Biochemist: What surface of the target does the binder cover?

Structural biologist: The target is an acyl carrier protein from Nocardioides, and the binder, a nanobody, covers a patch of helices and adjoining loops where aromatic and aliphatic side chains lie beside polar groups. All structures and binding effects here are computed estimates that no experiment has checked.

Biochemist: The target sequence is: MTENGRERIERILVQEWSELLPEATVEPSSNIFALGAHSLMIGRIASRCRARHGIDLEFAAFFELPVIRDLARSAAERAAAS

The starting nanobody, numbered sequentially rather than by an antibody scheme, is: QVQLVESGGGLVQPRGSLRLSCAASGFLSDIIYVSWYRQAPGKEREMVSTILISKGIANYSDSVKGRFTISRDNAKNTVYLHMNSLKPEDTAVYYCNANRDDYSPWGQGTQVTVSS

The two are predicted to dock like this:
């Protein structure tokens, strides 16, 4: 469950960021600020994750864990503990 | 209108330290986060460090992690980049960028040169 949840969230984040940054190559190892993320993009990703996938991500979490894989891992761990 | 002024660049020996400043003029509460970028001649601009202004939460690229520290002074509308253990590979023009909703101004840059 936790392993699959982490992989699911990771794929979702890569997909959502790729849609907002179509000229970038987005990978699980990507740092979103190195890709050129903007504050409005971060807000949009958080909103889409909640509405489309039931994943709650705090705005500040993107700054604590700017690498997609790390954020996905943290989000999966948080969801498993609740 | 918003203007950013970088300062603190210069010539430094390897393993030396510098502190860069990014001061915002005419700019008060609208900054969401500030990022430092750098660009060496013939290379693409690369992200160095980012700080979320409201909470002081910082992150760093792998190339500078453990050597550089970003900090803020909200009273002075200034963000600092403390650079330690400098290497010749850190030689670049350093730019700050203040990220706001739709508008994200850039400074003109400050040169950092680490002698070999």
């Amino acid at each position: 469950m936790t392993e699959n949840g982490r992989e699911r969230i990771e794929r979702i984040l890569v997909q959502e960021w790729s849609e907002l940054l179509p000229e970038a190559t987005v990978e699980p190892s990507s740092n979103i600020f190195a890709l050129g993320a903007h504050s409005l993009m971060i807000g949009r990703i958080a909103s889409r994750c909640r509405a489309r996938h039931g994943i709650d991500l705090e705005f500040a979490a993107f700054f604590e864990l700017p690498v997609i894989r790390d954020l996905a891992r943290s989000a999966a761990e948080r969801a498993a503990a609740s | 209108q918003v203007q950013l002024v970088e300062s603190g660049g210069g010539l430094v020996q390897p393993r030396g330290s510098l502190r860069l400043s990014c001061a915002a003029s005419g700019f008060l509460s609208d900054i969401i986060y500030v990022s430092w970028y750098r660009q060496a001649p013939g290379k693409e601009r690369e992200m160095v460090s980012t700080i979320l202004i409201s909470k002081g939460i910082a992150n760093y690229s792998d190339s500078v992690k453990g050597r550089f520290t970003i900090s803020r002074d909200n009273a002075k509308n200034t963000v600092y980049l403390h650079m330690n253990s400098l290497k010749p590979e850190d030689t670049a023009v350093y730019y700050c960028n203040a990220n706001r909703d739709d508008y994200s101004p850039w400074g003109q840059g400050t040169q950092v040169t680490v002698s070999s």

Each step mutates the reference, meaning the best design so far. What does isoleucine 31 to phenylalanine do in CDR1?

Structural biologist: Predicted binding is essentially unchanged, so the starting design remains the reference. Neither side chain makes steady contact with the target. The backbone of binder Asp101 gains a hydrogen bond to target Ser39, without evident benefit.

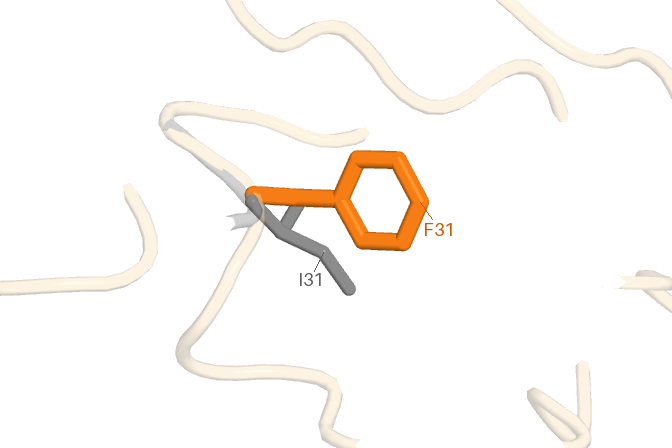
Isoleucine 31 to phenylalanine, with the old side chain gray and the new one orange; target residues, blue in the close-ups, are too distant to appear. Throughout, dashed lines are the polar contacts of just the one model drawn; the text counts only contacts that most of the models share.

Biochemist: What about tyrosine 33 to leucine in CDR1, with isoleucine 57 to phenylalanine in CDR2?

Structural biologist: That variant is far less likely to bind, by the model. In the reference, binder Tyr33 lies against target Phe33, Ser39 and Phe63 and hydrogen-bonds to the Ala37 backbone, while binder Ile57 meets target Phe63 and Glu64. The variant cannot be placed reliably, so its contacts are unknown and neither mutation can be singled out.

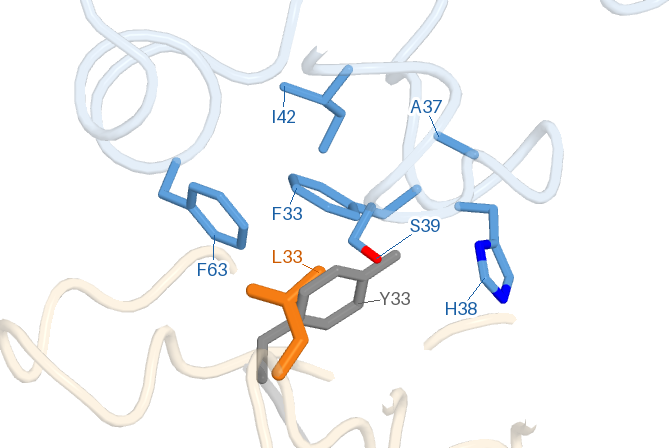
Tyrosine 33 to leucine, overlaid on the reference pose near target Phe33, Ala37, Ser39 and Phe63.

Biochemist: And asparagine 99 to histidine, in CDR3?

Structural biologist: Predicted binding is weaker. Binder Asn99 rests against target His38 and hydrogen-bonds to both the backbone and side chain of Ser39. Histidine only grazes His38 and loses those bonds, probably because its ring cannot position polar atoms as the smaller amide does.

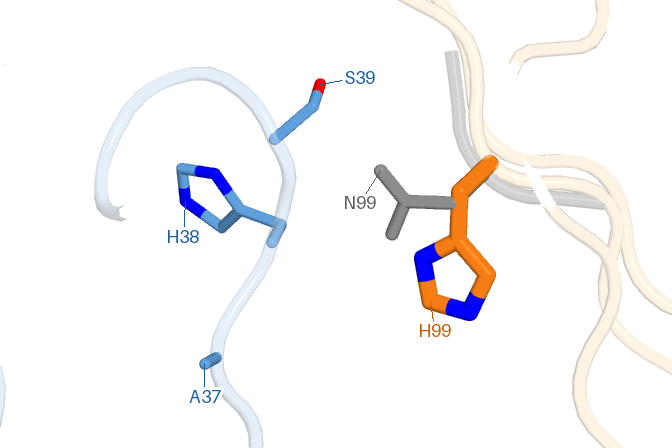
Asparagine 99 to histidine beside target Ala37, His38 and Ser39.

Biochemist: Suppose tyrosine 33 to leucine comes with leucine 52 to methionine in CDR2?

Structural biologist: The pair is inferior by the score. Binder Met52 keeps leucine's contacts with target Ala60 and Phe63. Binder Leu33 still reaches target Ser39 and Phe63 but loses Phe33 and the Ala37 bond, and binder Thr50 leaves target Phe63. In CDR3, Asn99 trades its original hydrogen bonds for others to the target's Ala37 and Ser39 backbone, and Arg100 bonds backbone to backbone with target Leu40. Losing the aromatic ring may be the cost, though methionine could contribute.

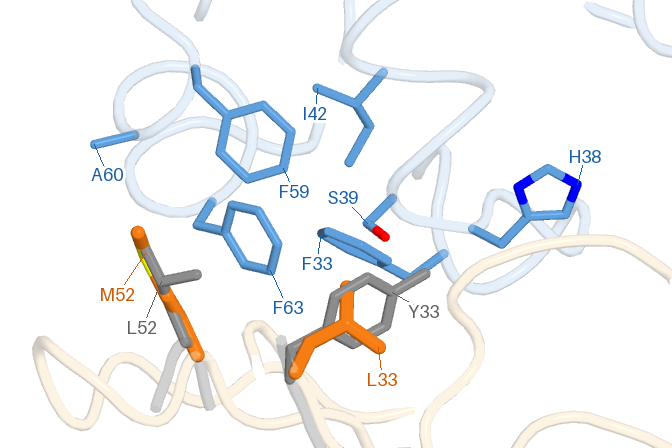
Tyrosine 33 to leucine and leucine 52 to methionine, with target Phe33, Ser39, Ala60 and Phe63.

Biochemist: How does isoleucine 57 to serine fare with aspartate 102 to glutamate in CDR3?

Structural biologist: The calculation strongly disfavors it. Binder Ser57 gains a hydrogen bond to target Glu64 but gives up isoleucine's contact with Phe63. Binder Glu102 brushes target His38, where aspartate had no steady partner. Binder Leu52 picks up target Phe59, but Asn99 loses its bonds to target Ser39 and Asp101 leaves target Leu40. An exposed hydrogen bond may be poor payment for these losses, which I cannot apportion between the mutations.

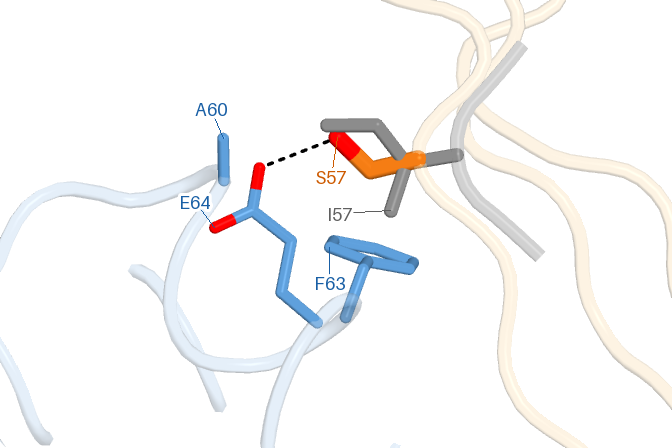
Isoleucine 57 to serine beside target Ala60, Phe63 and Glu64.

Biochemist: What happens with lysine 55 to leucine, in CDR2?

Structural biologist: It is less likely to bind, by the model. Both side chains only skim target Ala60, so leucine gains no real hydrophobic contact. Binder Asp101 also loses contact with target Leu40, but the contacts offer no clear explanation.

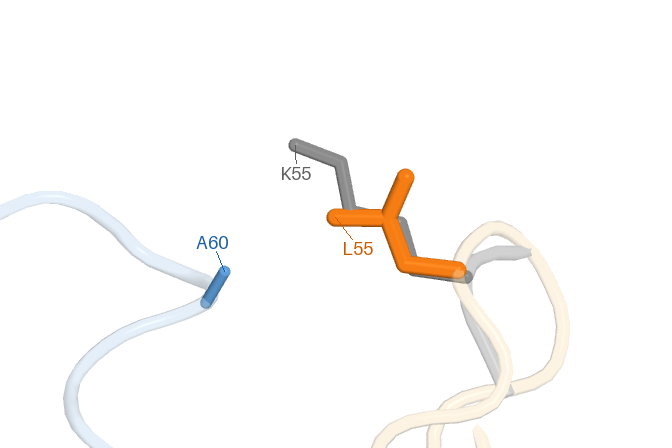
Lysine 55 to leucine near target Ala60.

Biochemist: And tyrosine 33 to phenylalanine?

Structural biologist: Predicted binding is stronger, and this becomes the reference. The binder's ring keeps target Phe33, Ser39 and Phe63 and adds His38. Removing the hydroxyl forfeits the bond to the target's Ala37 backbone, and binder Asp101 leaves target Leu40. I infer that the ring is what matters, and that it settles better without a polar group that must shed water.

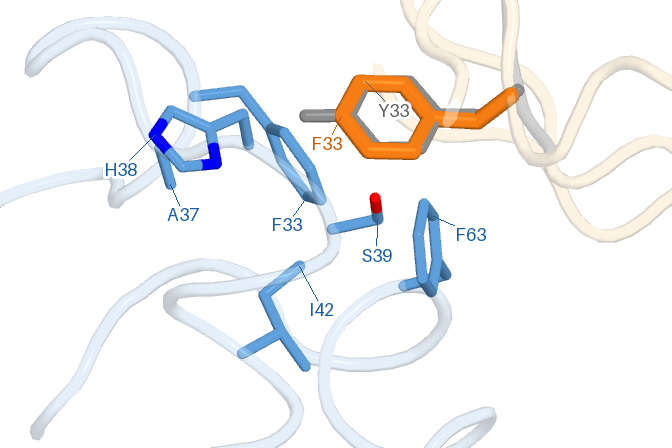
Tyrosine 33 to phenylalanine among target Phe33, Ala37, His38, Ser39 and Phe63.

Biochemist: What does asparagine 59 to phenylalanine do in CDR2?

Structural biologist: It is far inferior by the score. Binder Asn59 sits against target Phe33 and Pro66 and hydrogen-bonds to the Phe63 backbone. The variant has no trustworthy placement, but a phenyl ring cannot supply that bond and may be too bulky.

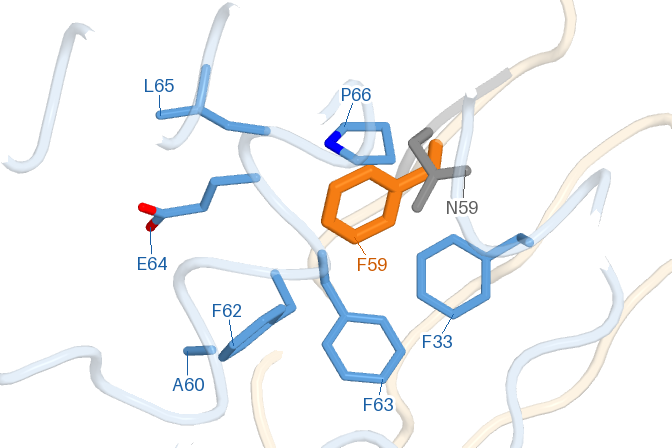
Asparagine 59 to phenylalanine, overlaid on the reference pose near target Phe33, Phe63 and Pro66.

Biochemist: Take leucine 52 to valine together with asparagine 99 to aspartate.

Structural biologist: Predicted binding is much weaker, and the model cannot settle on a complex. In this reference, binder Leu52 touches target Phe59, Ala60 and Phe63, which shorter valine might not reach. Aspartate matches the shape of binder Asn99 but adds a charge and lacks the amide's hydrogen-bond donor, which could upset the pairing with target Ser39. Either could be responsible.

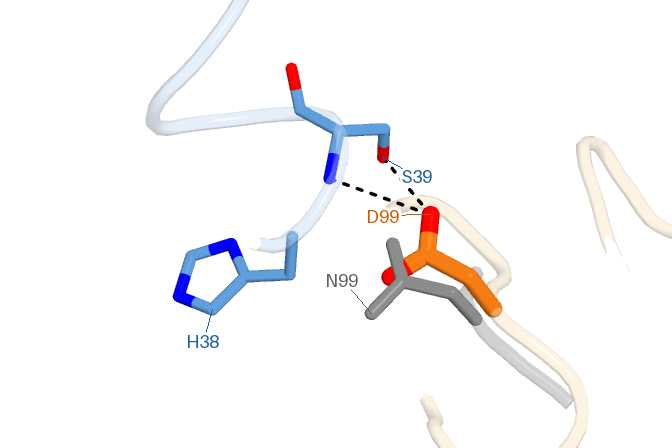
Asparagine 99 to aspartate beside target His38 and Ser39.

Biochemist: What about isoleucine 32 to methionine in CDR1, with phenylalanine 33 back to tyrosine?

Structural biologist: This is heavily disfavored by the calculation. Binder Met32 keeps isoleucine's contact with target Phe59 but loses Ser39. Binder Tyr33 loses target His38 without recovering the Ala37 bond. The reversal undoes an earlier gain, and flexible methionine may add to the cost, though it is not tried alone.

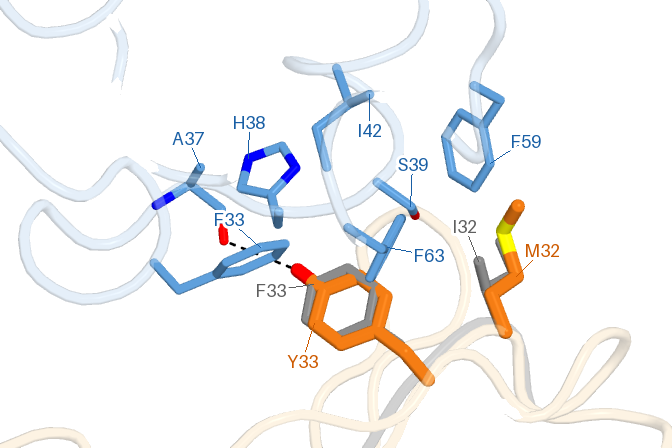
Isoleucine 32 to methionine and phenylalanine 33 to tyrosine, with target Phe33, His38, Ser39, Phe59 and Phe63.

Biochemist: And asparagine 99 to leucine?

Structural biologist: By the model, it is much less likely to bind. Binder Leu99 lies against target Phe59 instead of His38 and Ser39, and binder Ile32 also loses target Ser39. Leucine is close to asparagine in size but its side chain cannot hydrogen-bond. As with histidine, losing the bonds to Ser39 seems the likely cause.

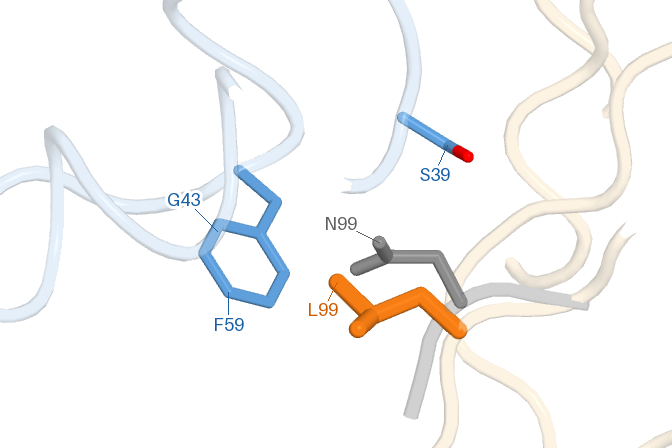
Asparagine 99 to leucine near target Ser39, Gly43 and Phe59, with the old binder overlaid on the new pose.

Biochemist: How does aspartate 102 to leucine compare?

Structural biologist: It is about level by the score, and the reference stays. Binder Asp102 has no steady partner, and leucine makes only glancing contact with target Leu40, apparently too little to matter.

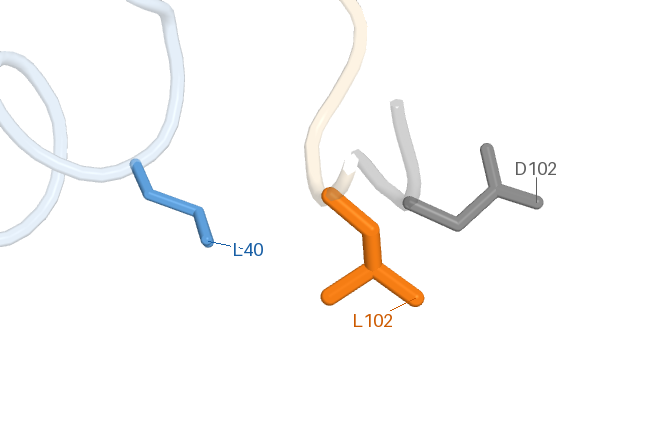
Aspartate 102 to leucine near target Leu40.

Biochemist: What does isoleucine 31 to phenylalanine do in the current reference?

Structural biologist: Here the calculation favors it, and it is carried forward with binder Phe33. Position 31 still has no steady target contact, but the backbone of binder Asp101 gains hydrogen bonds to target His38 and Ser39. The effect may be indirect, through loop shape. The same mutation is neutral in the starting design, so the background appears to matter.

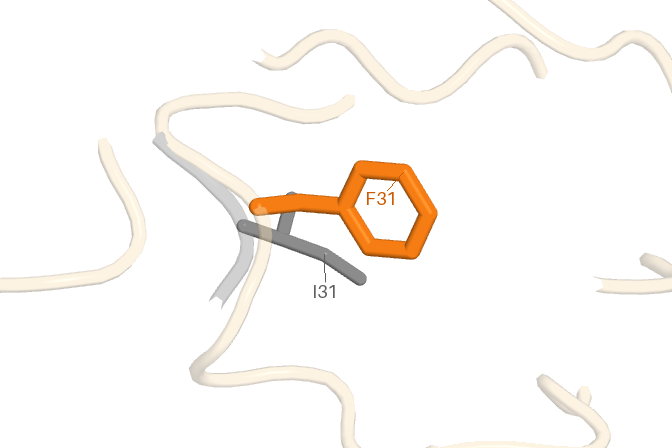
Isoleucine 31 to phenylalanine, with no target residue close enough to be drawn.

Biochemist: And asparagine 59 to serine?

Structural biologist: Predicted binding is far weaker, with no dependable arrangement of the complex. Serine is polar, but may be too short to bond to the target's Phe63 backbone or fill the space by Phe33 and Pro66. Since phenylalanine also fares badly, the site seems to need both asparagine's length and its amide.

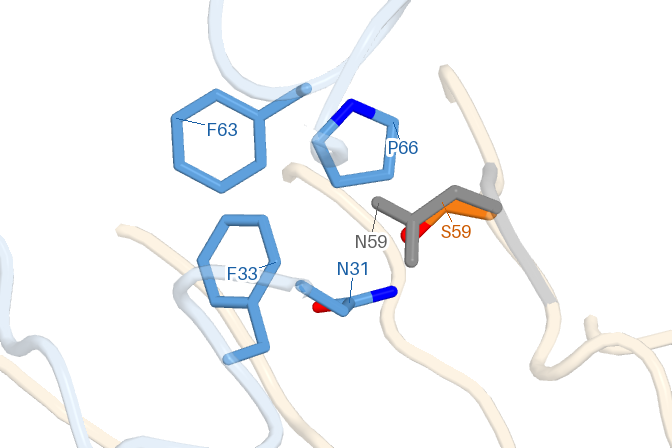
Asparagine 59 to serine, overlaid on the reference pose near target Asn31, Phe33, Phe63 and Pro66.

Biochemist: What about threonine 50 to isoleucine, in CDR2?

Structural biologist: It is markedly inferior by the score. Both residues touch target Phe33 and Phe63, so the contacts don't explain the drop. Isoleucine might suit aromatic neighbors chemically, but perhaps its extra bulk crowds them or the threonine hydroxyl supports the binder's own structure.

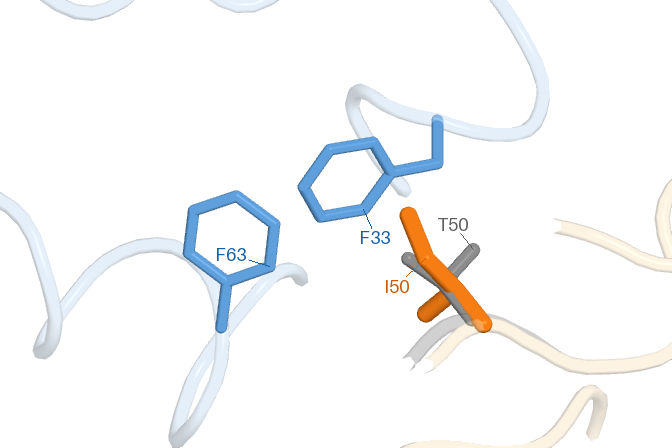
Threonine 50 to isoleucine beside target Phe33 and Phe63.

Biochemist: Consider leucine 52 to glycine with aspartate 101 to serine in CDR3.

Structural biologist: That pair is far less likely to bind, by the model, and its position on the target is uncertain. Glycine removes the side chain that covers target Ala60 and Phe63. Binder Asp101 bonds to target His38 and Ser39 through its backbone, which serine could in principle preserve. I therefore suspect glycine more, but this step cannot separate them.

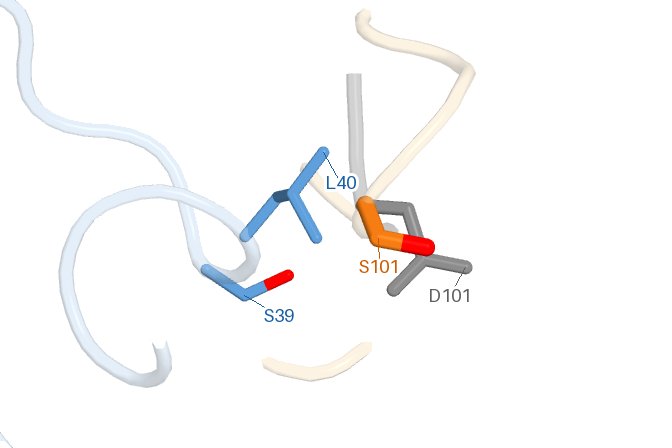
Aspartate 101 to serine, overlaid on the reference pose near target Ser39 and Leu40.

Biochemist: And serine 29 to alanine in CDR1, with aspartate 102 to leucine?

Structural biologist: The pair is superior by the score, and both mutations join the reference. Binder position 29 has no steady target contact before or after. Binder Leu102 now nestles against target His38 and Leu40, which aspartate only skirts, while binder Asp101 loses its bond to His38. The added nonpolar contact plausibly helps, but leucine alone is neutral in an earlier background, so neither mutation can take sole credit.

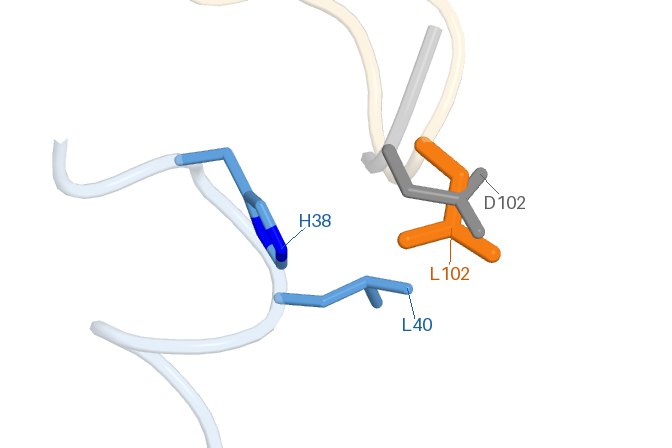
Aspartate 102 to leucine beside target His38 and Leu40.

Biochemist: What about lysine 55 to tyrosine with asparagine 59 to phenylalanine?

Structural biologist: The calculation disfavors it by a wide margin and finds no convincing binding mode. Binder Lys55 has only marginal contact with target Ala60, whereas replacing binder Asn59 removes the amide that bonds to the target's Phe63 backbone. That mutation is very costly alone and could account for this result, leaving tyrosine's effect unknown.

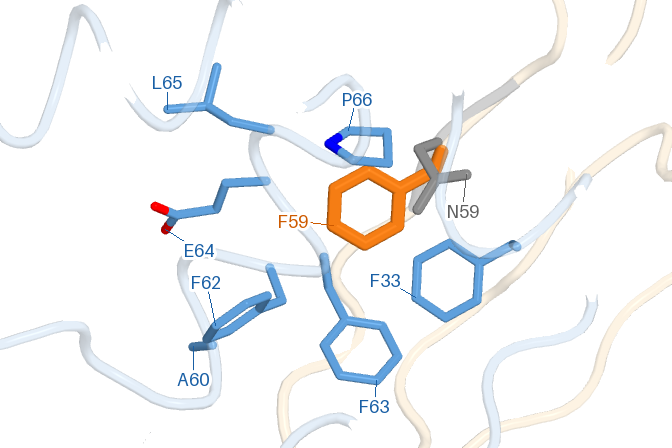
Asparagine 59 to phenylalanine, overlaid on the reference pose near target Phe33, Phe63, Glu64 and Pro66.

Biochemist: Which design comes out best overall?

Structural biologist: The one carrying serine 29 to alanine, isoleucine 31 to phenylalanine, tyrosine 33 to phenylalanine and aspartate 102 to leucine. Its predicted binding is much stronger than the starting design's, and its interface is modeled with confidence.

Its sequence is: QVQLVESGGGLVQPRGSLRLSCAASGFLADFIFVSWYRQAPGKEREMVSTILISKGIANYSDSVKGRFTISRDNAKNTVYLHMNSLKPEDTAVYYCNANRDLYSPWGQGTQVTVSS

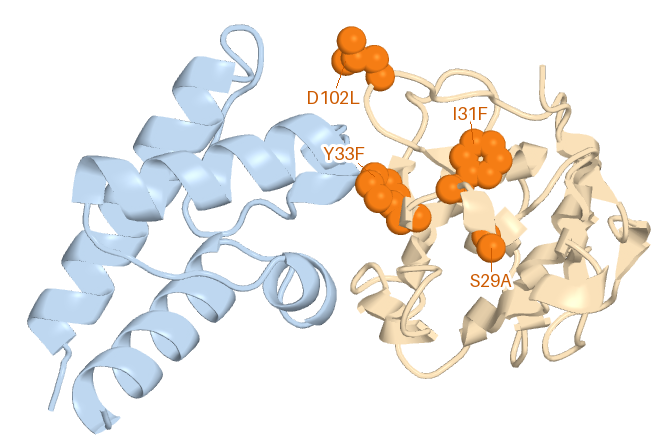
The whole final complex, with the target pale blue, the binder pale orange and side chains that differ from the start as orange spheres.

Biochemist: So what does this target want from a binder?

Structural biologist: The predictions favor close nonpolar cover for target Phe33, Phe59 and Phe63. The binder supplies it with phenylalanine at 33, threonine at 50, leucine at 52 and isoleucine at 32 and 57, although the evidence for the last three positions comes from paired mutations. In the framework, binder Met47 touches target Phe33 and Ala34, and binder Tyr37 bonds to the target's Phe33 backbone; neither is varied.

They also favor asparagine at binder positions 59 and 99, bonding to the target's Phe63 backbone and to Ser39 respectively. At the edge, the binder's Asp101 backbone also bonds to target Ser39, its Leu102 covers target His38 and Leu40, and its Phe31 seems to help indirectly, with the benefit of the latter two apparently depending on context.

What the predictions argue against is replacing either asparagine, giving up the ring at 33, shrinking 52 or 57, or adding hydrophobic side chains indiscriminately, as with isoleucine at 50 or leucine at 55.